# Learning a minibinder interface on 7,8-dihydroneopterin aldolase

Target sequence: MNLTSLLYSQLDTIYIEALKTQAIIGIYDWERANRQPLIFDIEMDLPLKSAAMTDDITQTVDYKTVCDQVIEFVENSEFELLETLVEQICEQIFSKHPTVMVIRLKVSKPMAVEQTDTVGLKVTRCR

Starting binder sequence: HINLSDEELAEMVMEIFKENYMENYGMTEEEAEEKLKSVSFEHALFLARVLREALEKEEKAANQ

The predicted pose of the binder on its target:
């Protein structure tokens, strides 16, 4: 087993389910003029055993802080592409939370296509 | 394997991250190295200890 695979096999997941916020996102005139709801599902992989054994918050991630940071970033953004938005969110998380090694991020735009419950984008990013 | 210092293992962790930035984000080596400056030495050592424990477990299993 190579070192990359071995290291990544040691990870657990902190998750955030259905984080609701709103933003200017998209290319259409109505999207440029109006905030629309966005829903995020976020999984963050990191080695949690050490933090658990030492009761040390600096060895883990505070999911409340991640939520607040994502909301603030998203609500102050005006990107045209979902791809850009999700890339920037992953960058923000990696930059601010050095212990996070993998992010799985799903964004949903429930108002974008009338005939659907939602459309969106899922990405996986490794540090 | 486990004959490496924590500092040497931390360097290997940083190399894993550098390779990811270059392969998955299209960064040049110089861009990836600049990005890595945001990873503190303390966090790199933490991950090095995680990797050491995993390597020791692998070695023990191979010797059984």
């Amino acid at each position: 087993m190579n070192l990359t695979s071995l290291l990544y096999s040691q990870l657990d997941t902190i998750y955030i389910e259905a984080l609701k916020t709103q933003a200017i996102i998209g290319i259409y005139d109505w999207e440029r003029a109006n905030r629309q709801p966005l829903i995020f599902d976020i999984e963050m992989d990191l080695p949690l055993k050490s933090a658990a054994m030492t009761d040390d918050i600096t060895q883990t991630v505070d999911y409340k802080t991640v939520c607040d940071q994502v909301i603030e970033f998203v609500e102050n953004s005006e990107f045209e592409l979902l791809e850009t938005l999700v890339e920037q969110i992953c960058e923000q998380i990696f930059s601010k939370h050095p212990t996070v090694m993998v992010i799985r991020l799903k964004v949903s735009k429930p108002m974008a296509v009338e005939q659907t419950d939602t459309v969106g984008l899922k990405v996986t990013r490794c540090r | 394997h486990i004959n490496l210092s924590d500092e040497e293992l931390a360097e290997m962790v940083m190399e894993i991250f550098k390779e990811n930035y270059m392969e998955n984000y299209g960064m040049t080596e110089e861009e990836a190295e600049e990005k890595l400056k945001s990873v503190s030495f303390e966090h790199a050592l933490f991950l090095a200890r995680v990797l050491r424990e995993a390597l020791e477990k692998e070695e023990k299993a191979a010797n059984q």

The target is 7,8-dihydroneopterin aldolase from Gammaproteobacteria, possibly just one domain of it. The site includes an N-terminal helix bearing L3, L6, L7 and Q10, a patch around P47, and a region formed by P98, T99, M101 and the C-terminal R127. The 64-residue binder meets it mainly through helices 1 and 3.

All structures and binding effects here are computed predictions, not measurements. Each step changes the parent sequence, meaning the best design so far. Residues belong to the binder unless marked as the target's.

## Step 1: A54V

What does A54V do in helix 3?

Prediction: It is expected to reduce affinity, so the parent sequence stays. A54 rests against target L6 and Q10, whereas the valine variant cannot be placed reliably. A branched side chain may be too bulky here.

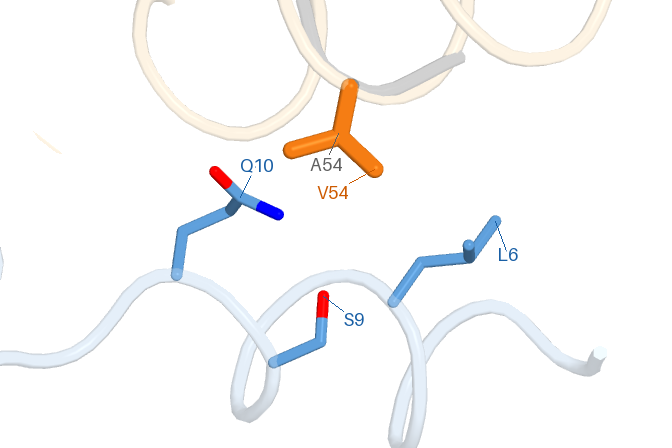
A54V beside target L6, S9 and Q10, with the old side chain gray, the new one orange and target residues blue. Each close-up shows one of several predicted models, with close polar atoms joined by dashes; the text follows the consensus of the predictions, so the two can differ.

## Step 2: I16L, H43T, A54Y

How do I16L, H43T and A54Y fare together?

Prediction: Computed binding drops sharply, and all are discarded. In the parent sequence, I16 meets target L3 and T4, H43 meets target P98 and T99, and A54 meets target L6 and Q10. The variant's position is uncertain. Crowding by tyrosine is plausible but not isolated.

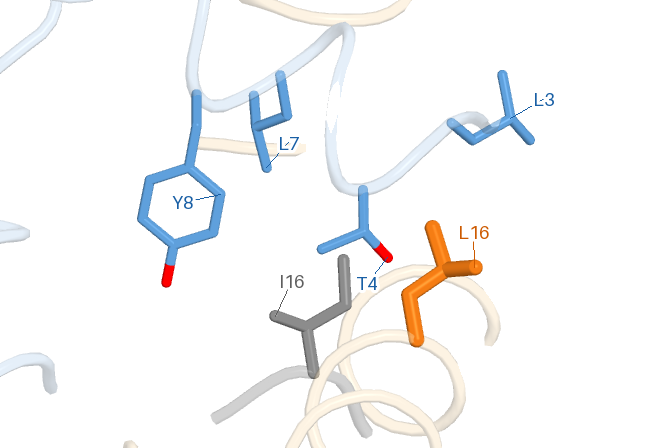
I16L with target L3, T4, L7 and Y8.

## Step 3: H43A

What if H43A trims this helix 3 side chain to a methyl group?

Prediction: The change is predicted to stabilize the complex greatly and enters the parent sequence. Histidine touches target P98 and T99; alanine keeps only the proline. F46 now reaches target T99, while K35 and S38 settle against target E91 and S95. Less bulk may let neighbouring residues sit closer.

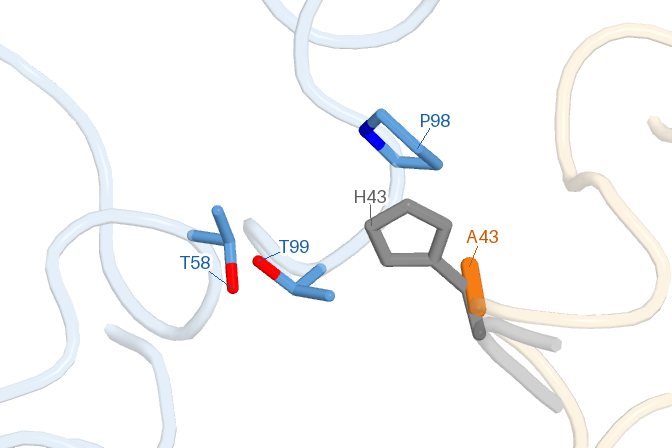
H43A near target T58, P98 and T99.

## Step 4: F17H, Y21I, Y25F, L51F

What follows from F17H, Y21I and Y25F in helix 1, plus L51F in helix 3?

Prediction: A large loss of affinity is expected, and the parent sequence stands. F17 lies against target M101 and R127, Y21 against target R127, and L51 against target L6 and L7. Y25 touches target R125 and hydrogen-bonds to the backbone of target C126. Losing its hydroxyl could matter, but no dependable arrangement emerges to show this.

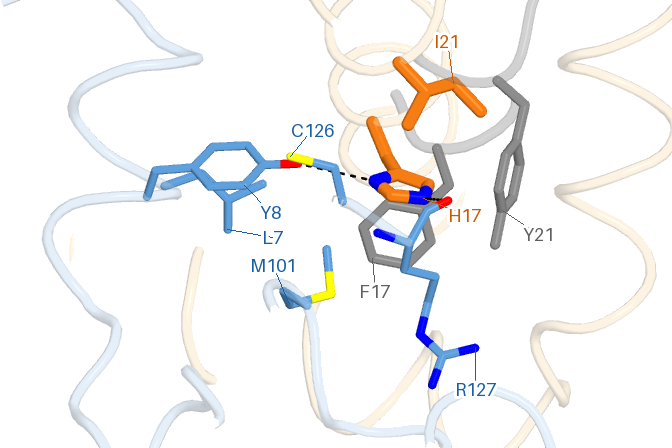
F17H and Y21I around target M101, C126 and R127.

## Step 5: N20Q

Does lengthening an amide in helix 1, through N20Q, matter?

Prediction: Computed binding goes down, so asparagine stays. Glutamine still touches target R127 but loses the hydrogen bond to its backbone, and packing on target L7, E91 and S95 recedes elsewhere. In this sequence, the extra methylene may misalign the amide.

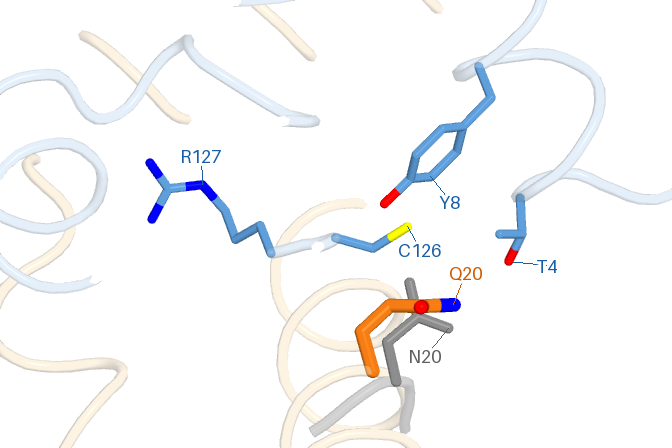
N20Q with target T4, Y8, C126 and R127.

## Step 6: F17V, F46I, L51G, L55G

How does the binder respond to F17V, F46I, L51G and L55G?

Prediction: The set is predicted to destabilize the complex severely and is dropped. F17 covers target M101 and R127, F46 the patch around target P47, and the leucines target L3, L6 and L7. The new contacts are unresolved. Glycines remove nonpolar surface and may also loosen helix 3.

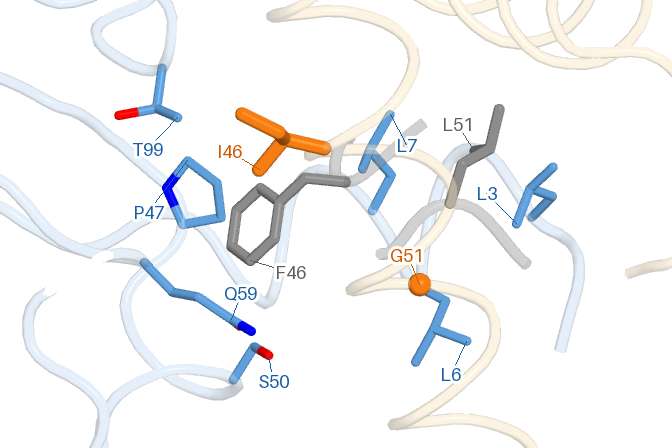
F46I and L51G with target L3, L6, L7, P47 and Q59.

## Step 7: F46I

What does F46I do alone?

Prediction: It is expected to reduce affinity greatly, and phenylalanine remains. The ring spans target P47, S50, Q59 and T99, while isoleucine reaches only the last two. L47 gains target M101, but L51 loses target L6. This patch seems to suit a broad, flat side chain.

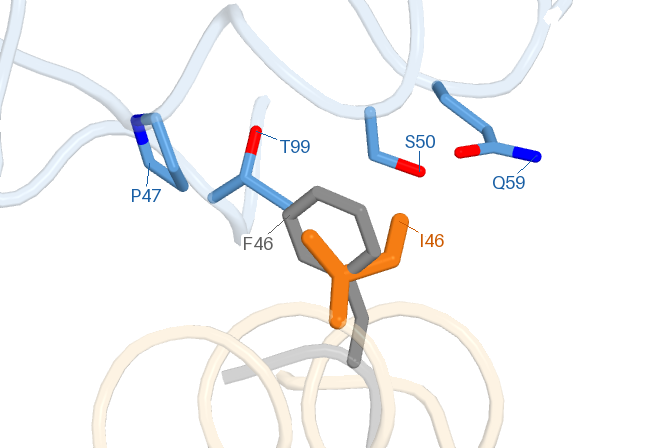
F46I among target P47, S50, Q59 and T99.

## Step 8: F17V, V39Y, V50A, A54G

Where do F17V, V39Y, V50A and A54G lead?

Prediction: Computed binding goes up, and all four join the parent sequence. In the loop, V39 only grazes target P98 and R127; tyrosine lies against both and hydrogen-bonds to the proline's backbone. The smaller residues give up contact: V17 loses target M101, A50 loses target Q10, and G54 hardly reaches target L6 and Q10. Elsewhere, I16, N20 and S40 gain target L7, C126 and P98, respectively. Tyrosine may anchor the loop, though its share is not isolated.

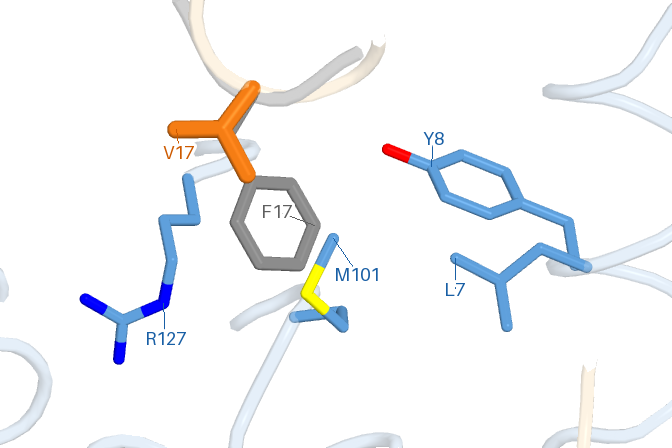
F17V beside target L7, Y8, M101 and R127.

## Step 9: I16Y, M22Q, F46R, G54A

What comes of I16Y, M22Q, F46R and G54A?

Prediction: Expected affinity falls steeply, so none is kept. I16 nestles against target L3, T4 and L7 and F46 covers the target P47 patch, while M22 and G54 contribute little contact. The variant finds no well-defined placement. Putting polar or charged groups into those packed positions may be responsible.

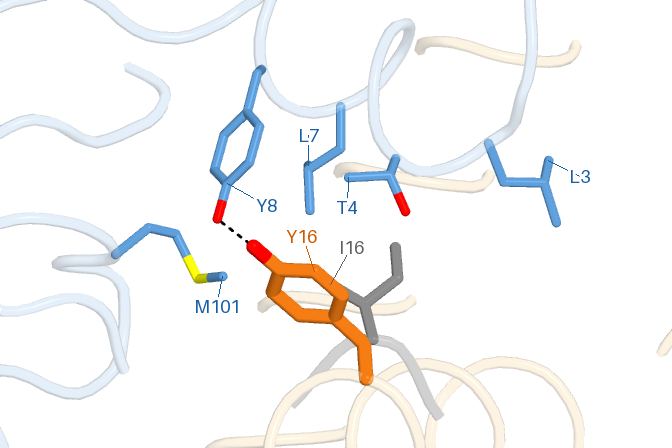
I16Y near target L3, T4, L7, Y8 and M101.

## Step 10: A43Y, R49Q, L51M

How does helix 3 take A43Y, R49Q and L51M?

Prediction: The modelled complex is much less stable, and the parent sequence holds. Y43 still touches target P98, and M51 adds target L3 to its contact with target L7. However, Q49 loses arginine's hydrogen bond to target S50, and the salt bridge from E53 to target K49 disappears. Lost polar links or bulk at position 43 could each contribute.

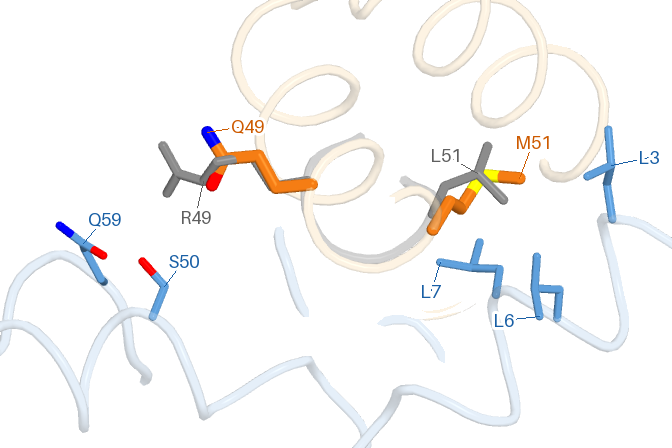
L51M and R49Q with target L3, L6, L7, S50 and Q59.

## Step 11: Y39L, A43E, A50L

What happens with Y39L, A43E and A50L?

Prediction: Computed binding goes far down, and the set is rejected. L39 loses tyrosine's hold on target P98 and R127. E43 trades target P98 for a salt bridge with target R127, and L50 reaches beyond target P47 to target L7 and Q10. The binder shifts, and N20 leaves target C126. The new contacts apparently do not repay the lost ones.

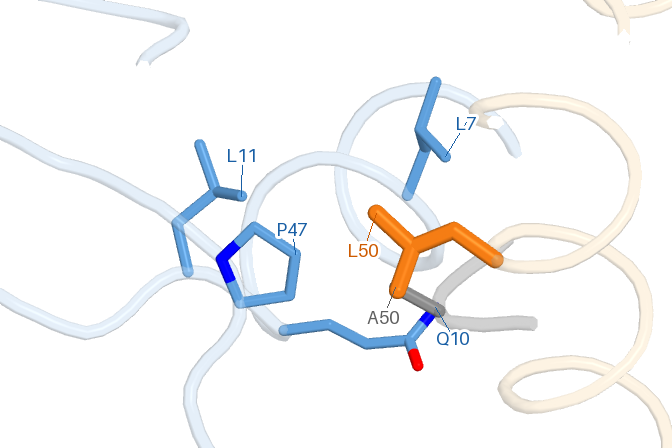
A50L among target L7, Q10, L11 and P47.

## Step 12: V17A, L51F, E53A

What is the effect of V17A, L51F and E53A?

Prediction: They are expected to reduce affinity greatly and are not carried forward. V17 touches target R127, L51 touches target L7, and E53 pairs with target K49. Alanine cannot form that salt bridge and phenylalanine may crowd the target helix, but the variant's geometry is too uncertain to assign a cause.

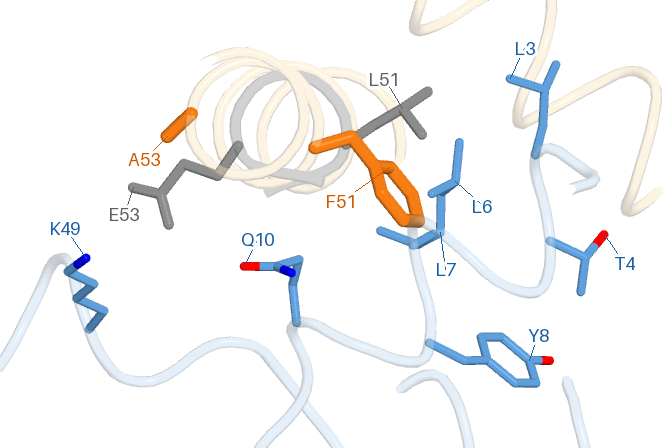
L51F and E53A, overlaid on the parent sequence's pose, near target L7, Q10 and K49.

## Step 13: G54L, K57T, E58F

How do G54L, K57T and E58F act toward the end of helix 3?

Prediction: Strong destabilization is predicted, leaving the parent sequence unchanged. G54 and K57 merely brush the target, while E58 leans on target L6 and hydrogen-bonds to the backbone of target M1. No trustworthy new contacts emerge. Leucine may again be more than position 54 can hold.

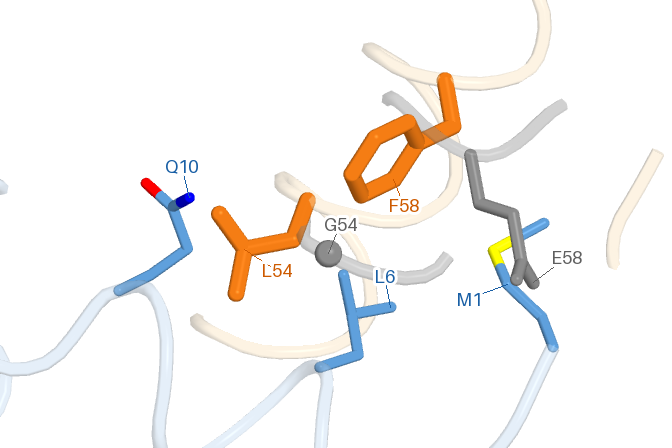
E58F and G54L beside target M1, L6 and Q10.

## Step 14: Y39F, L47R, A50Y

What about Y39F, L47R and A50Y?

Prediction: Computed binding plunges, and all are set aside. Y39 bonds to the backbone of target P98, L47 sits on target P47 and M101, and A50 adjoins target P47. Where the variant sits is unclear. The missing hydroxyl, a charge on a nonpolar patch and a large ring at position 50 are all possible causes.

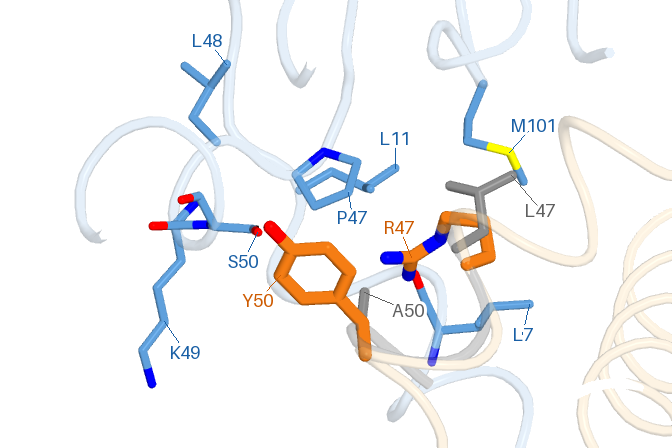
L47R and A50Y around target L7, P47, K49 and M101.

## Step 15: V17I, N20Q, K57E

Which way do V17I, N20Q and K57E move the design?

Prediction: Together they are expected to enhance affinity, giving a new parent sequence. I17 keeps the contact with target R127. Q20 leaves target C126, retains the backbone bond to target R127, and both touches and hydrogen-bonds to target Y8. E57 hydrogen-bonds to target Q10, which lysine scarcely reached. The contrast with step 5 suggests that glutamine depends on its surroundings, or that the other changes outweigh its cost.

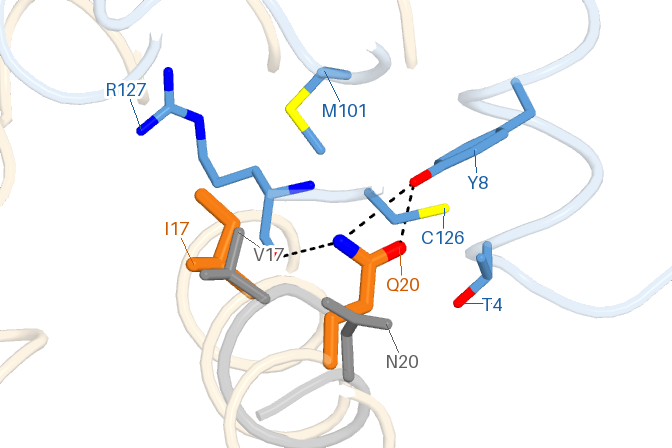
N20Q and V17I with target Y8, M101, C126 and R127.

## Step 16: A50T

What does A50T bring to helix 3?

Prediction: It is predicted to destabilize the complex, so alanine stays. Threonine keeps target Q10 and P47 and adds target L7, yet Q20 loses its backbone bond to target R127 and E53 its salt bridge with target K49. Even modest bulk here may nudge other contacts out of line.

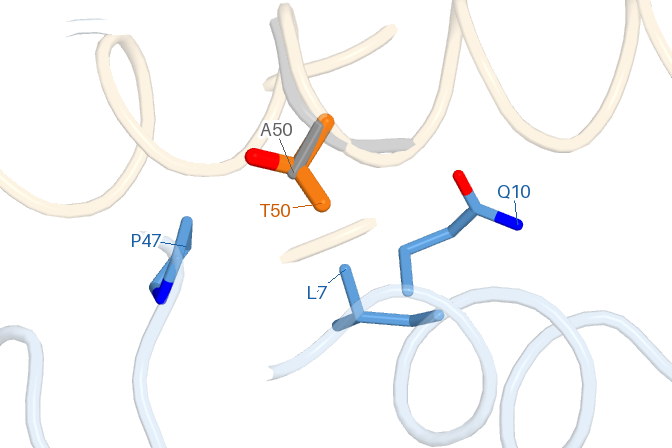
A50T between target L7, Q10 and P47.

## Step 17: A43L

How does A43L compare with the parent sequence?

Prediction: Computed binding is far lower, and the change is dropped. Leucine meets target R127 instead of target P98, and the bonds from Q20 and Y39 to the target backbone vanish. As step 3 suggests, a small residue here seems to let its neighbours settle.

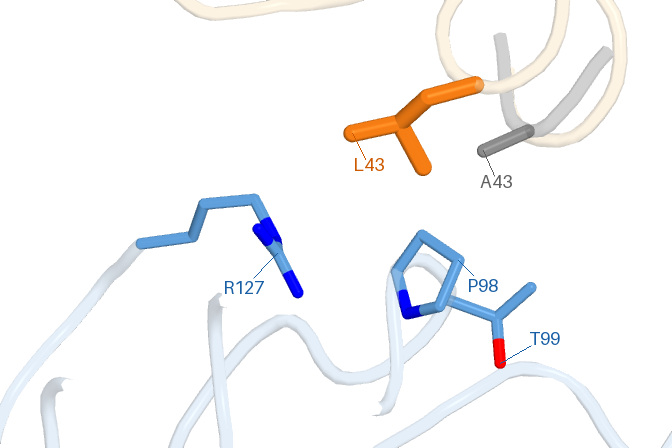
A43L near target P98, T99 and R127.

## Step 18: Y39I, A50V, G54A

What results from Y39I, A50V and G54A?

Prediction: Affinity is expected to fall greatly, and the parent sequence is retained. V50 keeps target Q10 and P47, and A54 sits more fully on target L6 and Q10. I39 keeps target R127 but loses target P98, while Q20 loses its hydrogen bonds to target Y8 and R127. The missing tyrosine and the added bulk cannot be separated as causes.

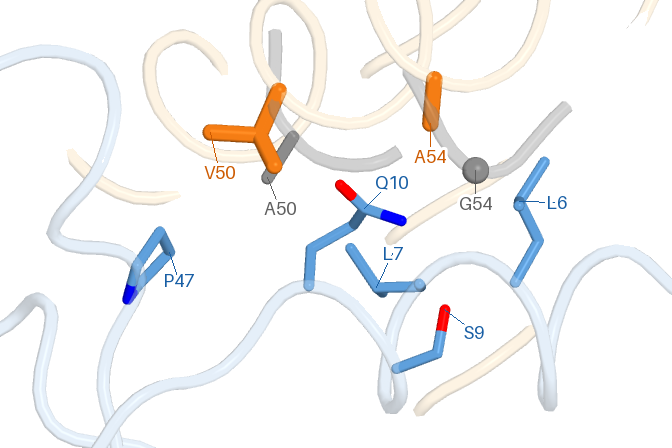
A50V and G54A with target L6, L7, S9, Q10 and P47.

## The resulting design

The best design comes from step 15, with computed binding far above the start. It carries F17I, N20Q, V39Y, H43A, V50A, A54G and K57E.

Final sequence: HINLSDEELAEMVMEIIKEQYMENYGMTEEEAEEKLKSYSFEAALFLARALREGLEEEEKAANQ

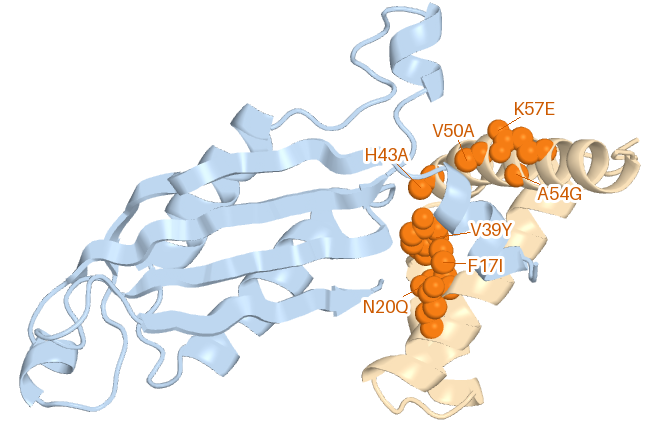
The whole final complex, with the target pale blue, the binder pale orange and side chains that differ from the start as orange spheres.

## What this target wants

The predictions favor a nonpolar face, with M12, I16, L51 and L55 along the target's N-terminal helix, L47 on target P47 and M101, and I17 and Y21 against target R127. Single changes give the clearest preferences: an aromatic ring at position 46, alanine at 43 and 50, and little bulk at 54.

Around that face, they favor tyrosine at 39 bonding to the backbone of target P98, an amide at 20 that reaches the backbone of target R127, and glutamates at 53, 57 and 58 meeting target K49, Q10 and M1. Support for these comes mostly from combined changes and is less certain.

For predicted affinity, avoid enlarging positions 43, 50 and 54 or removing the ring at 46. Be wary of replacing Y39 or putting charge or glycine in place of the large nonpolar residues, and weigh each new contact against those it displaces.